Mutating a minibinder against a betaproteobacterial acyl-CoA thioesterase

Target sequence: MSIDQFSMVHPLRVRWAEADMQGVVFNAHYLAYFDIGITEYWRLLAQGRQEWLDEAFEHLFVVKATVEFHRPARFDDELVVAVRCARLGRSSMTMDFEIHRGEEHLISGQSIYVYARDGKSLPIPDDLRRRIHGFEKIPPL

Starting binder, 66 residues: SKRKLEIELKFLKEDGEEPKLVITLKAEKDGKEISLSPKVVALKDKEEAEEWKKEALEYVERVLNR

Predicted starting complex, target first:
Amino acid sequence: MSIDQFSMVHPLRVRWAEADMQGVVFNAHYLAYFDIGITEYWRLLAQGRQEWLDEAFEHLFVVKATVEFHRPARFDDELVVAVRCARLGRSSMTMDFEIHRGEEHLISGQSIYVYARDGKSLPIPDDLRRRIHGFEKIPPL
Amino acid sequence: SKRKLEIELKFLKEDGEEPKLVITLKAEKDGKEISLSPKVVALKDKEEAEEWKKEALEYVERVLNR
Repeated sequence: MSIDQFSMVHPLRVRWAEADMQGVVFNAHYLAYFDIGITEYWRLLAQGRQEWLDEAFEHLFVVKATVEFHRPARFDDELVVAVRCARLGRSSMTMDFEIHRGEEHLISGQSIYVYARDGKSLPIPDDLRRRIHGFEKIPPL
Repeated sequence: SKRKLEIELKFLKEDGEEPKLVITLKAEKDGKEISLSPKVVALKDKEEAEEWKKEALEYVERVLNR
């Protein structure tokens, strides 16, 4: 998928603590970069309303995450994390991620979130569903 | 070289038993798969689950990058 099809990108710079002695990012940190991107995604949907954001975090739980590593990032790289909602189910959503350094596509990721309370899945609220559809350039499946 | 990592969390609750979290981790490098045995923890022991995930990811990273 072209990065132009992502409705959101978030810039970040690789920090010293995130890389090994040769300056190569430890692979597990890419999961944290996805978390940074998804947090900003929810923040954009919240449109400045902290209570909305807090409620989203209270009910959205990741149940599966996959990462594909194409090329490594290095200390002090300027990266962008691209985030989109690729699929909306009744209670679940699939979030796609890409990490780029300039025109280089370094990392691909996907996370499945479930909307839930007390360990029981619940339907995604209509408000959340509408905000996602209004935000995305390419509608979720 | 293509490398892939997958983490999955499943919640299990049986009548009369403490709720459990089953954590699976799989990795792949150039078609060669490494799977760790699933880790089962009590749902309330989230710190144990996080510590296990960190150690498992470090092990897999060493094996797949070397």

The site is an exposed strand of the thioesterase, Phe61 to Phe69, together with nearby Phe26, Asn27, Ala28, Leu31 and His70. The binder's first strand pairs with it through backbone hydrogen bonds, while the binder's helix rests against target Phe26, Asn27, Ala28 and Leu31. All structures and outcomes here are computed, and none is confirmed by experiment. The baseline is the best design so far.

Trial 1. L5V and L9N alter binder leucines whose backbones pair with target Val67 and Val63, respectively; Leu5 also meets target Phe69. The variant shows a predicted gain in affinity and becomes the baseline. Val5 keeps its predecessor's contacts. Asn9 keeps the pairing, leans on target Val63 and hydrogen-bonds to the target Val62 backbone, although binder Glu61 loses contacts. Valine's preference for strands and the added hydrogen bond may both help.

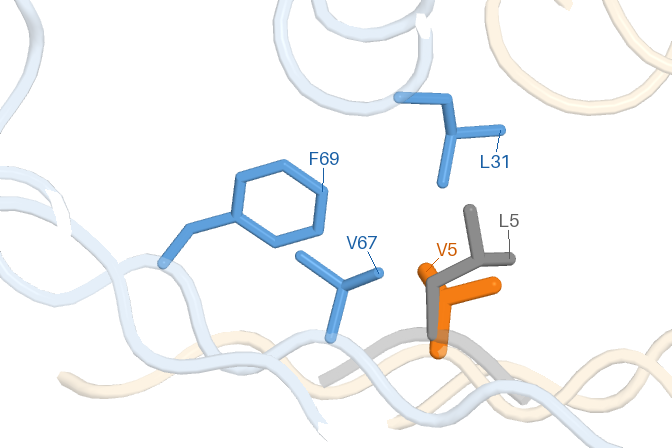
L5V beside target Leu31, Val67 and Phe69, with the old side chain gray, the new one orange and target residues blue. Each close-up shows one of several predicted models, with close polar atoms joined by dashes; the discussion ignores those that don't recur across predictions.

Trial 2. K2L, V5Y and F11N replace residues that touch target His70, touch Phe69 and graze Gly119, respectively. Modelled binding is far weaker than the baseline's, and the mutations are dropped. No reliable pose emerges. Tyrosine may be too bulky beside target Phe69, but its effect cannot be separated from the others.

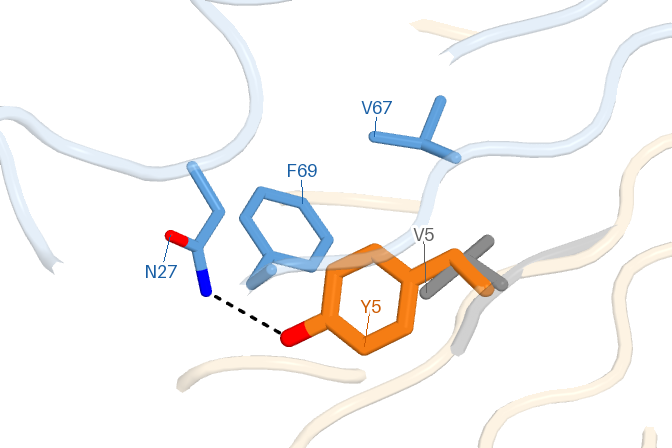
V5Y with target Asn27, Val67 and Phe69.

Trial 3. F11P replaces the binder ring that grazes target Gly119. With proline present, the hold is predicted to loosen, so Phe11 stays. Pro11 makes no lasting target contact. Proline lacks an amide hydrogen and probably disturbs the binder's strand.

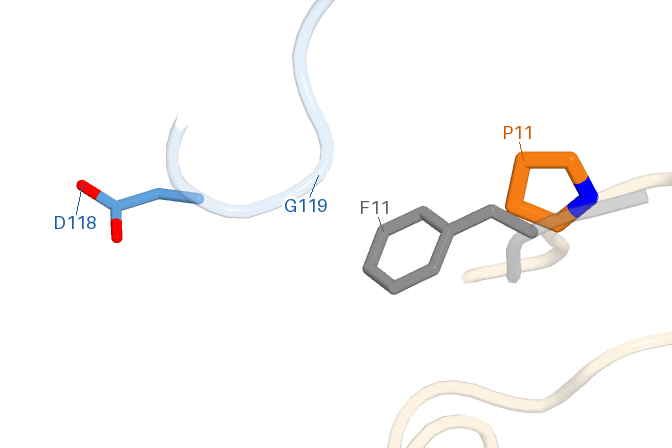
F11P with target Asp118 and Gly119.

Trial 4. K4Q, V5I and L57Q change a lysine lying over target Thr66 and Glu68, the valine against target Phe69, and a helix leucine against target Ala28. The result is a large predicted loss in affinity, and the baseline stands. The model cannot place this variant with confidence. Losing a positive charge near target Glu68, enlarging position 5 or making the helix contact polar could each contribute.

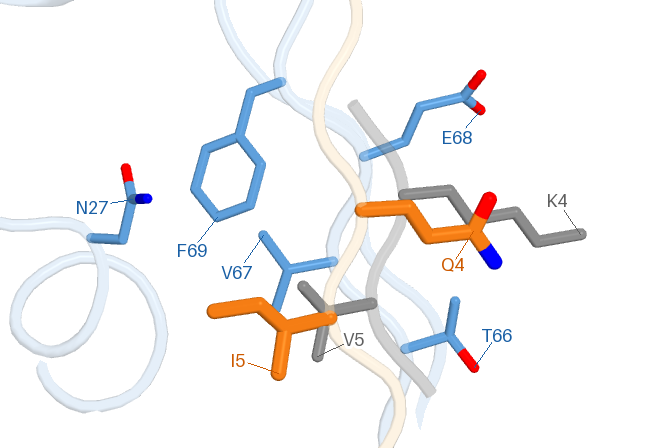
V5I and K4Q with target Asn27, Thr66, Val67, Glu68 and Phe69.

Trial 5. R3M, E8F and K53I come together. Binder Arg3 pairs with and rests against target Phe69, Glu8 brushes target Val63 and Lys64, and Lys53 has no stable contact. Computed binding is stronger, giving a new baseline. Met3 preserves the Phe69 contacts, Phe8 lies against target Lys64, and Ile53 grazes target Leu31. Nonpolar side chains plausibly suit these surfaces, including the lysine's hydrocarbon stem, though no single mutation can be credited.

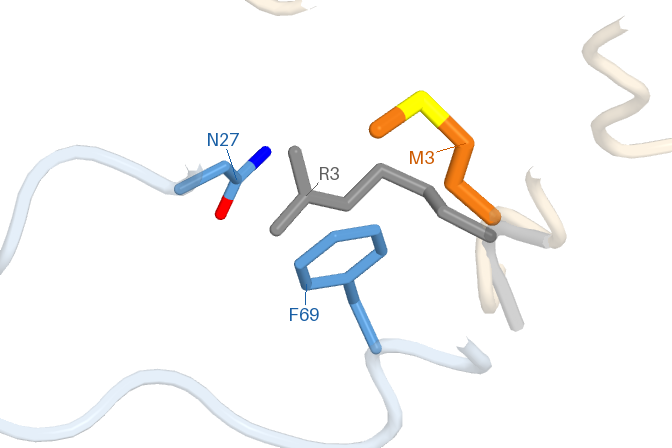
R3M with target Asn27 and Phe69.

Trial 6. E6D shortens a glutamate that forms a salt bridge with target Lys64 and touches Thr66, while E58P replaces one that skims target Phe26. The hold is expected to slacken, and neither is kept. Asp6 hydrogen-bonds to target Thr66 but loses the salt bridge, Pro58 makes no steady contact, and binder Phe11 leaves target Phe61 and Val63. Aspartate's shorter reach or proline's disruption of the helix could be responsible.

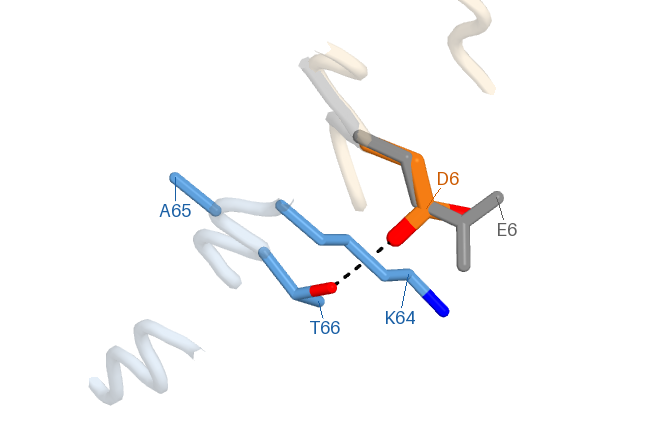
E6D with target Lys64, Ala65 and Thr66.

Trial 7. E61D shortens a binder helix residue that now hydrogen-bonds to target Asn27. Predicted affinity rises, and Asp61 joins the baseline. It only brushes Asn27, and binder Phe11 loses touch with target Val63, so the contacts do not explain the gain.

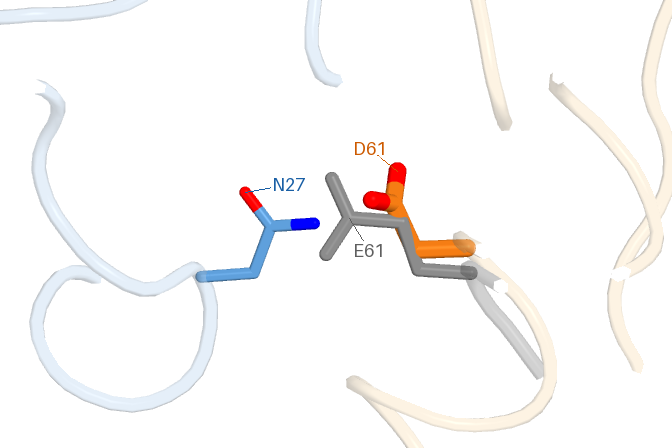
E61D with target Asn27.

Trial 8. L57E and D61E place glutamates where leucine nestles against target Asn27, Ala28 and Leu31, and where aspartate brushes Asn27. Binding is computed to be much weaker, with no dependable pose, and both are discarded. Earlier baselines accommodate binder Glu61, so the likelier cause is the charge that Glu57 brings to a largely nonpolar patch.

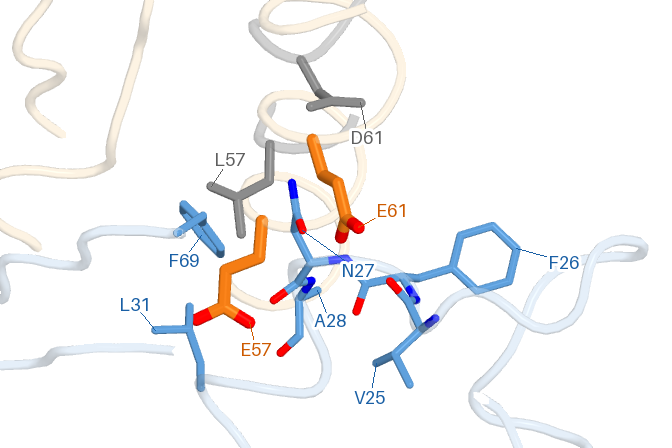
L57E and D61E, laid onto the earlier design's pose, with target Phe26, Asn27, Ala28 and Leu31.

Trial 9. M3F and E6P replace the methionine against target Phe69 and the glutamate bridging to target Lys64. With both present, the modelled hold loosens sharply, and the baseline is retained. The binder's placement becomes uncertain. Proline removes the charge and may distort the pairing strand, while the rigid ring could crowd position 3.

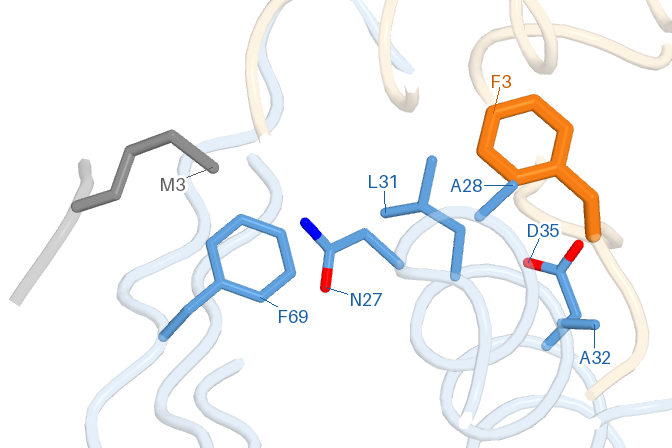
M3F, laid onto the earlier design's pose, with target Asn27, Leu31, Asp35 and Phe69.

Trial 10. F11I replaces the binder ring now resting on target Phe61. Predicted affinity is essentially unchanged, and Phe11 remains. Ile11 reaches the same target residue, and binder Lys2 gains a salt bridge to target Glu68. An aromatic ring therefore seems unnecessary at position 11.

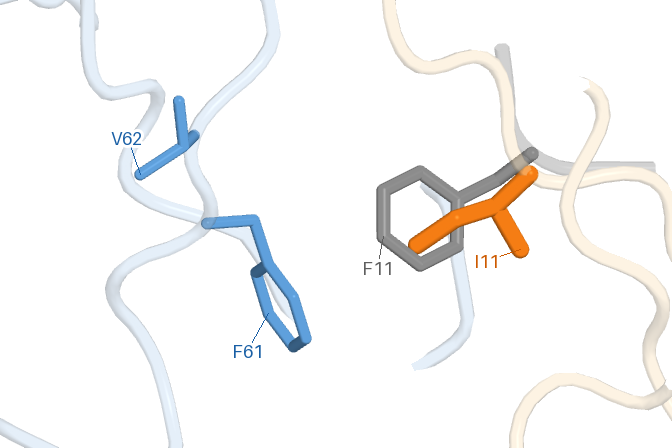
F11I with target Phe61 and Val62.

Trial 11. K4R and K54R exchange lysines lying against target Thr66 and Glu68, and against target Ala28, respectively. Modelled binding is stronger, and both enter the baseline. The arginines keep those contacts, and binder Arg4 and Lys2 each gain a salt bridge with target Glu68. Better charge pairing is a plausible reason, although K54R may contribute.

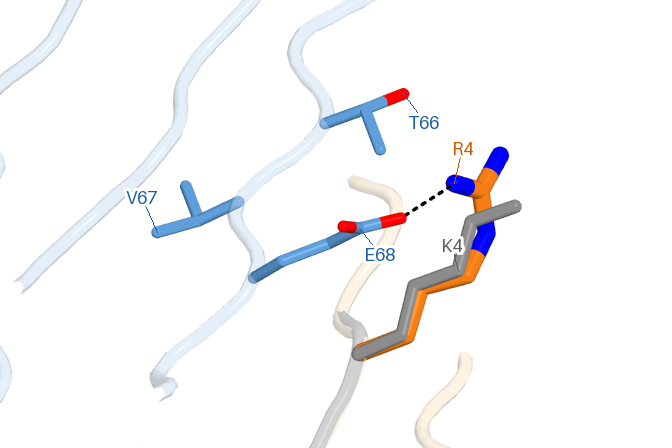
K4R with target Thr66, Val67 and Glu68.

Trial 12. K2S replaces the lysine that touches target His70 and bridges to Glu68, while L21V and V63E alter binder residues with no lasting target contact. The hold is predicted to tighten, and all are carried forward. Ser2 gives up Glu68 but touches and hydrogen-bonds to His70, which may suit a short polar side chain. Val21 and Glu63 stay off the interface, though they could act through the binder's fold.

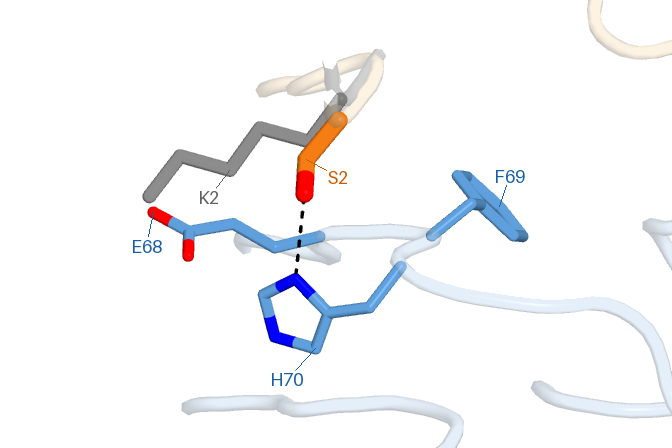
K2S with target Glu68, Phe69 and His70.

Trial 13. M3L, K13A and I53L change the methionine against target Phe69, a lysine without steady contact, and the isoleucine grazing target Leu31. Computed affinity stays about level, so the baseline is unchanged. Leu3 reproduces methionine's contacts, Ala13 stays clear of the target, and Leu53 sits more fully against Leu31. These aliphatic side chains appear broadly interchangeable at positions 3 and 53.

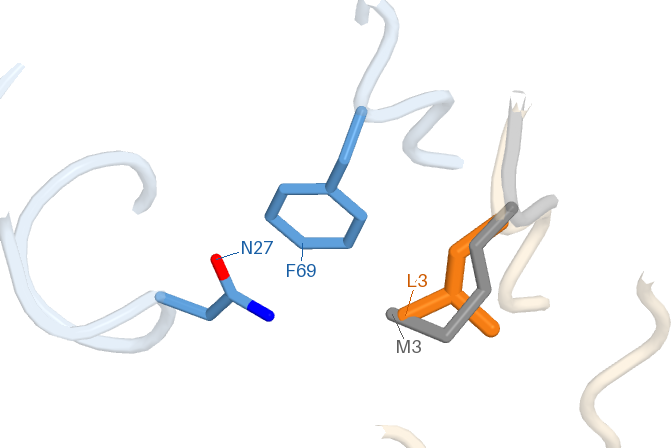
M3L with target Asn27 and Phe69.

Trial 14. E58I replaces the helix glutamate that skims target Phe26. Predicted binding is on par with the baseline, and Glu58 stays. Ile58 finds no consistent partner, suggesting that the position is too peripheral for a nonpolar side chain to help.

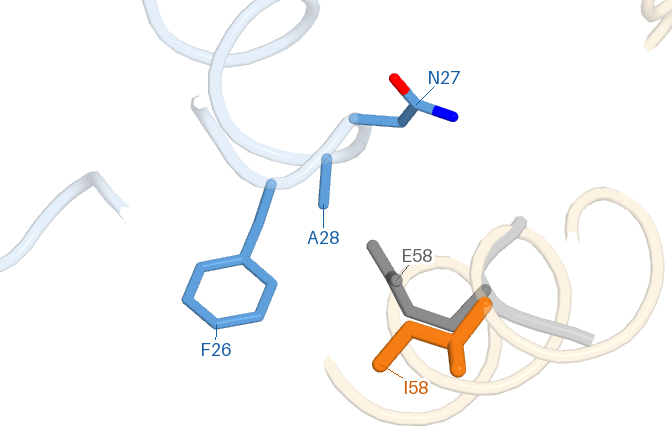
E58I with target Phe26, Asn27 and Ala28.

Trial 15. D61E lengthens the binder aspartate that brushes target Asn27. The expected hold stays much the same, and Asp61 remains. Glu61 regains its hydrogen bond to Asn27, and binder Phe11 meets target Val62. Aspartate's earlier advantage thus seems modest or dependent on context, which further implicates L57E in trial 8.

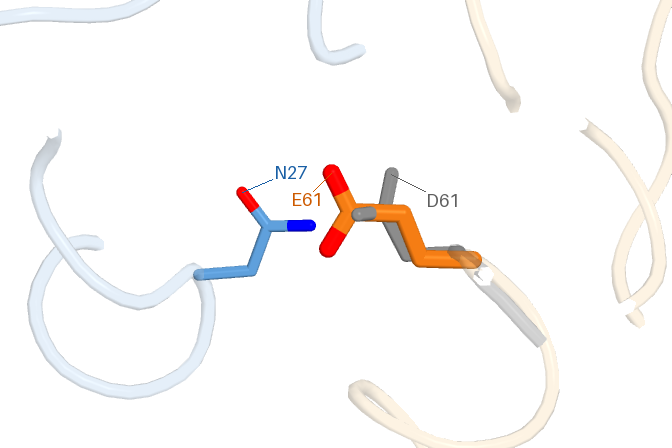
D61E with target Asn27.

Trial 16. N9H, F11Y and I53L replace the asparagine bonded to the target Val62 backbone, the ring against target Phe61 and Val63, and the isoleucine near target Leu31. Predicted affinity shows no clear change, and none is adopted. His9 keeps the strand pairing and contacts target Val62 and Val63, while Leu53 makes no stable contact. Tyr11 touches target Phe61 and Val62 and hydrogen-bonds to the Val62 backbone, perhaps compensating for the bond lost at position 9.

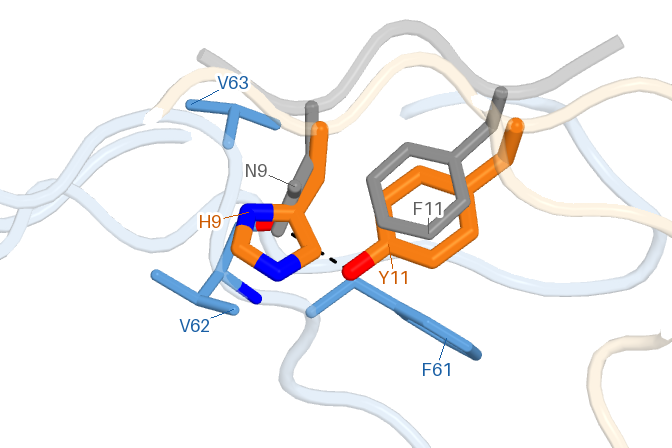
F11Y and N9H with target Phe61, Val62 and Val63.

The best design comes from trial 12. It has a confidently modelled interface and is predicted to bind far more strongly than the start.

Final binder: SSMRVEIFNKFLKEDGEEPKVVITLKAEKDGKEISLSPKVVALKDKEEAEEWIREALEYVDRELNR

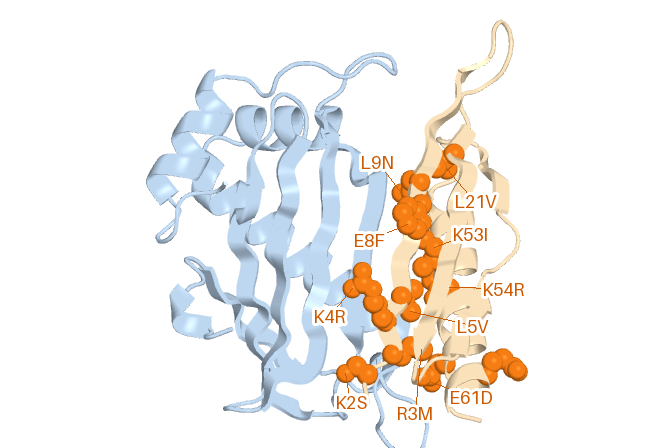
The final complex, with the target pale blue, the binder pale orange and side chains that differ from the start as orange spheres.

For this target, the predictions favor an unbroken binder strand whose positions 3, 5, 7 and 9 pair with the backbones of target Phe69, Val67, Ala65 and Val63. Target Phe69 is well served by methionine or leucine at 3 and valine at 5. Complementary charges suit the strand, with Arg4 meeting target Glu68 and Glu6 meeting Lys64, which Phe8 also covers. At the ends, the favored design has Ser2 bonded to target His70, Asn9 bonded to the target Val62 backbone, and a sizeable hydrophobic residue at 11 against target Phe61.

On the helix, the predictions favor Leu57 against target Asn27, Ala28 and Leu31, with Arg54 beside Ala28, while binder positions 53, 58 and 61 allow some variation. They disfavor proline in the strand or helix, polar or charged residues at 57, and aromatic rings at 3 or 5, although apart from F11P these warnings rest on combined mutations.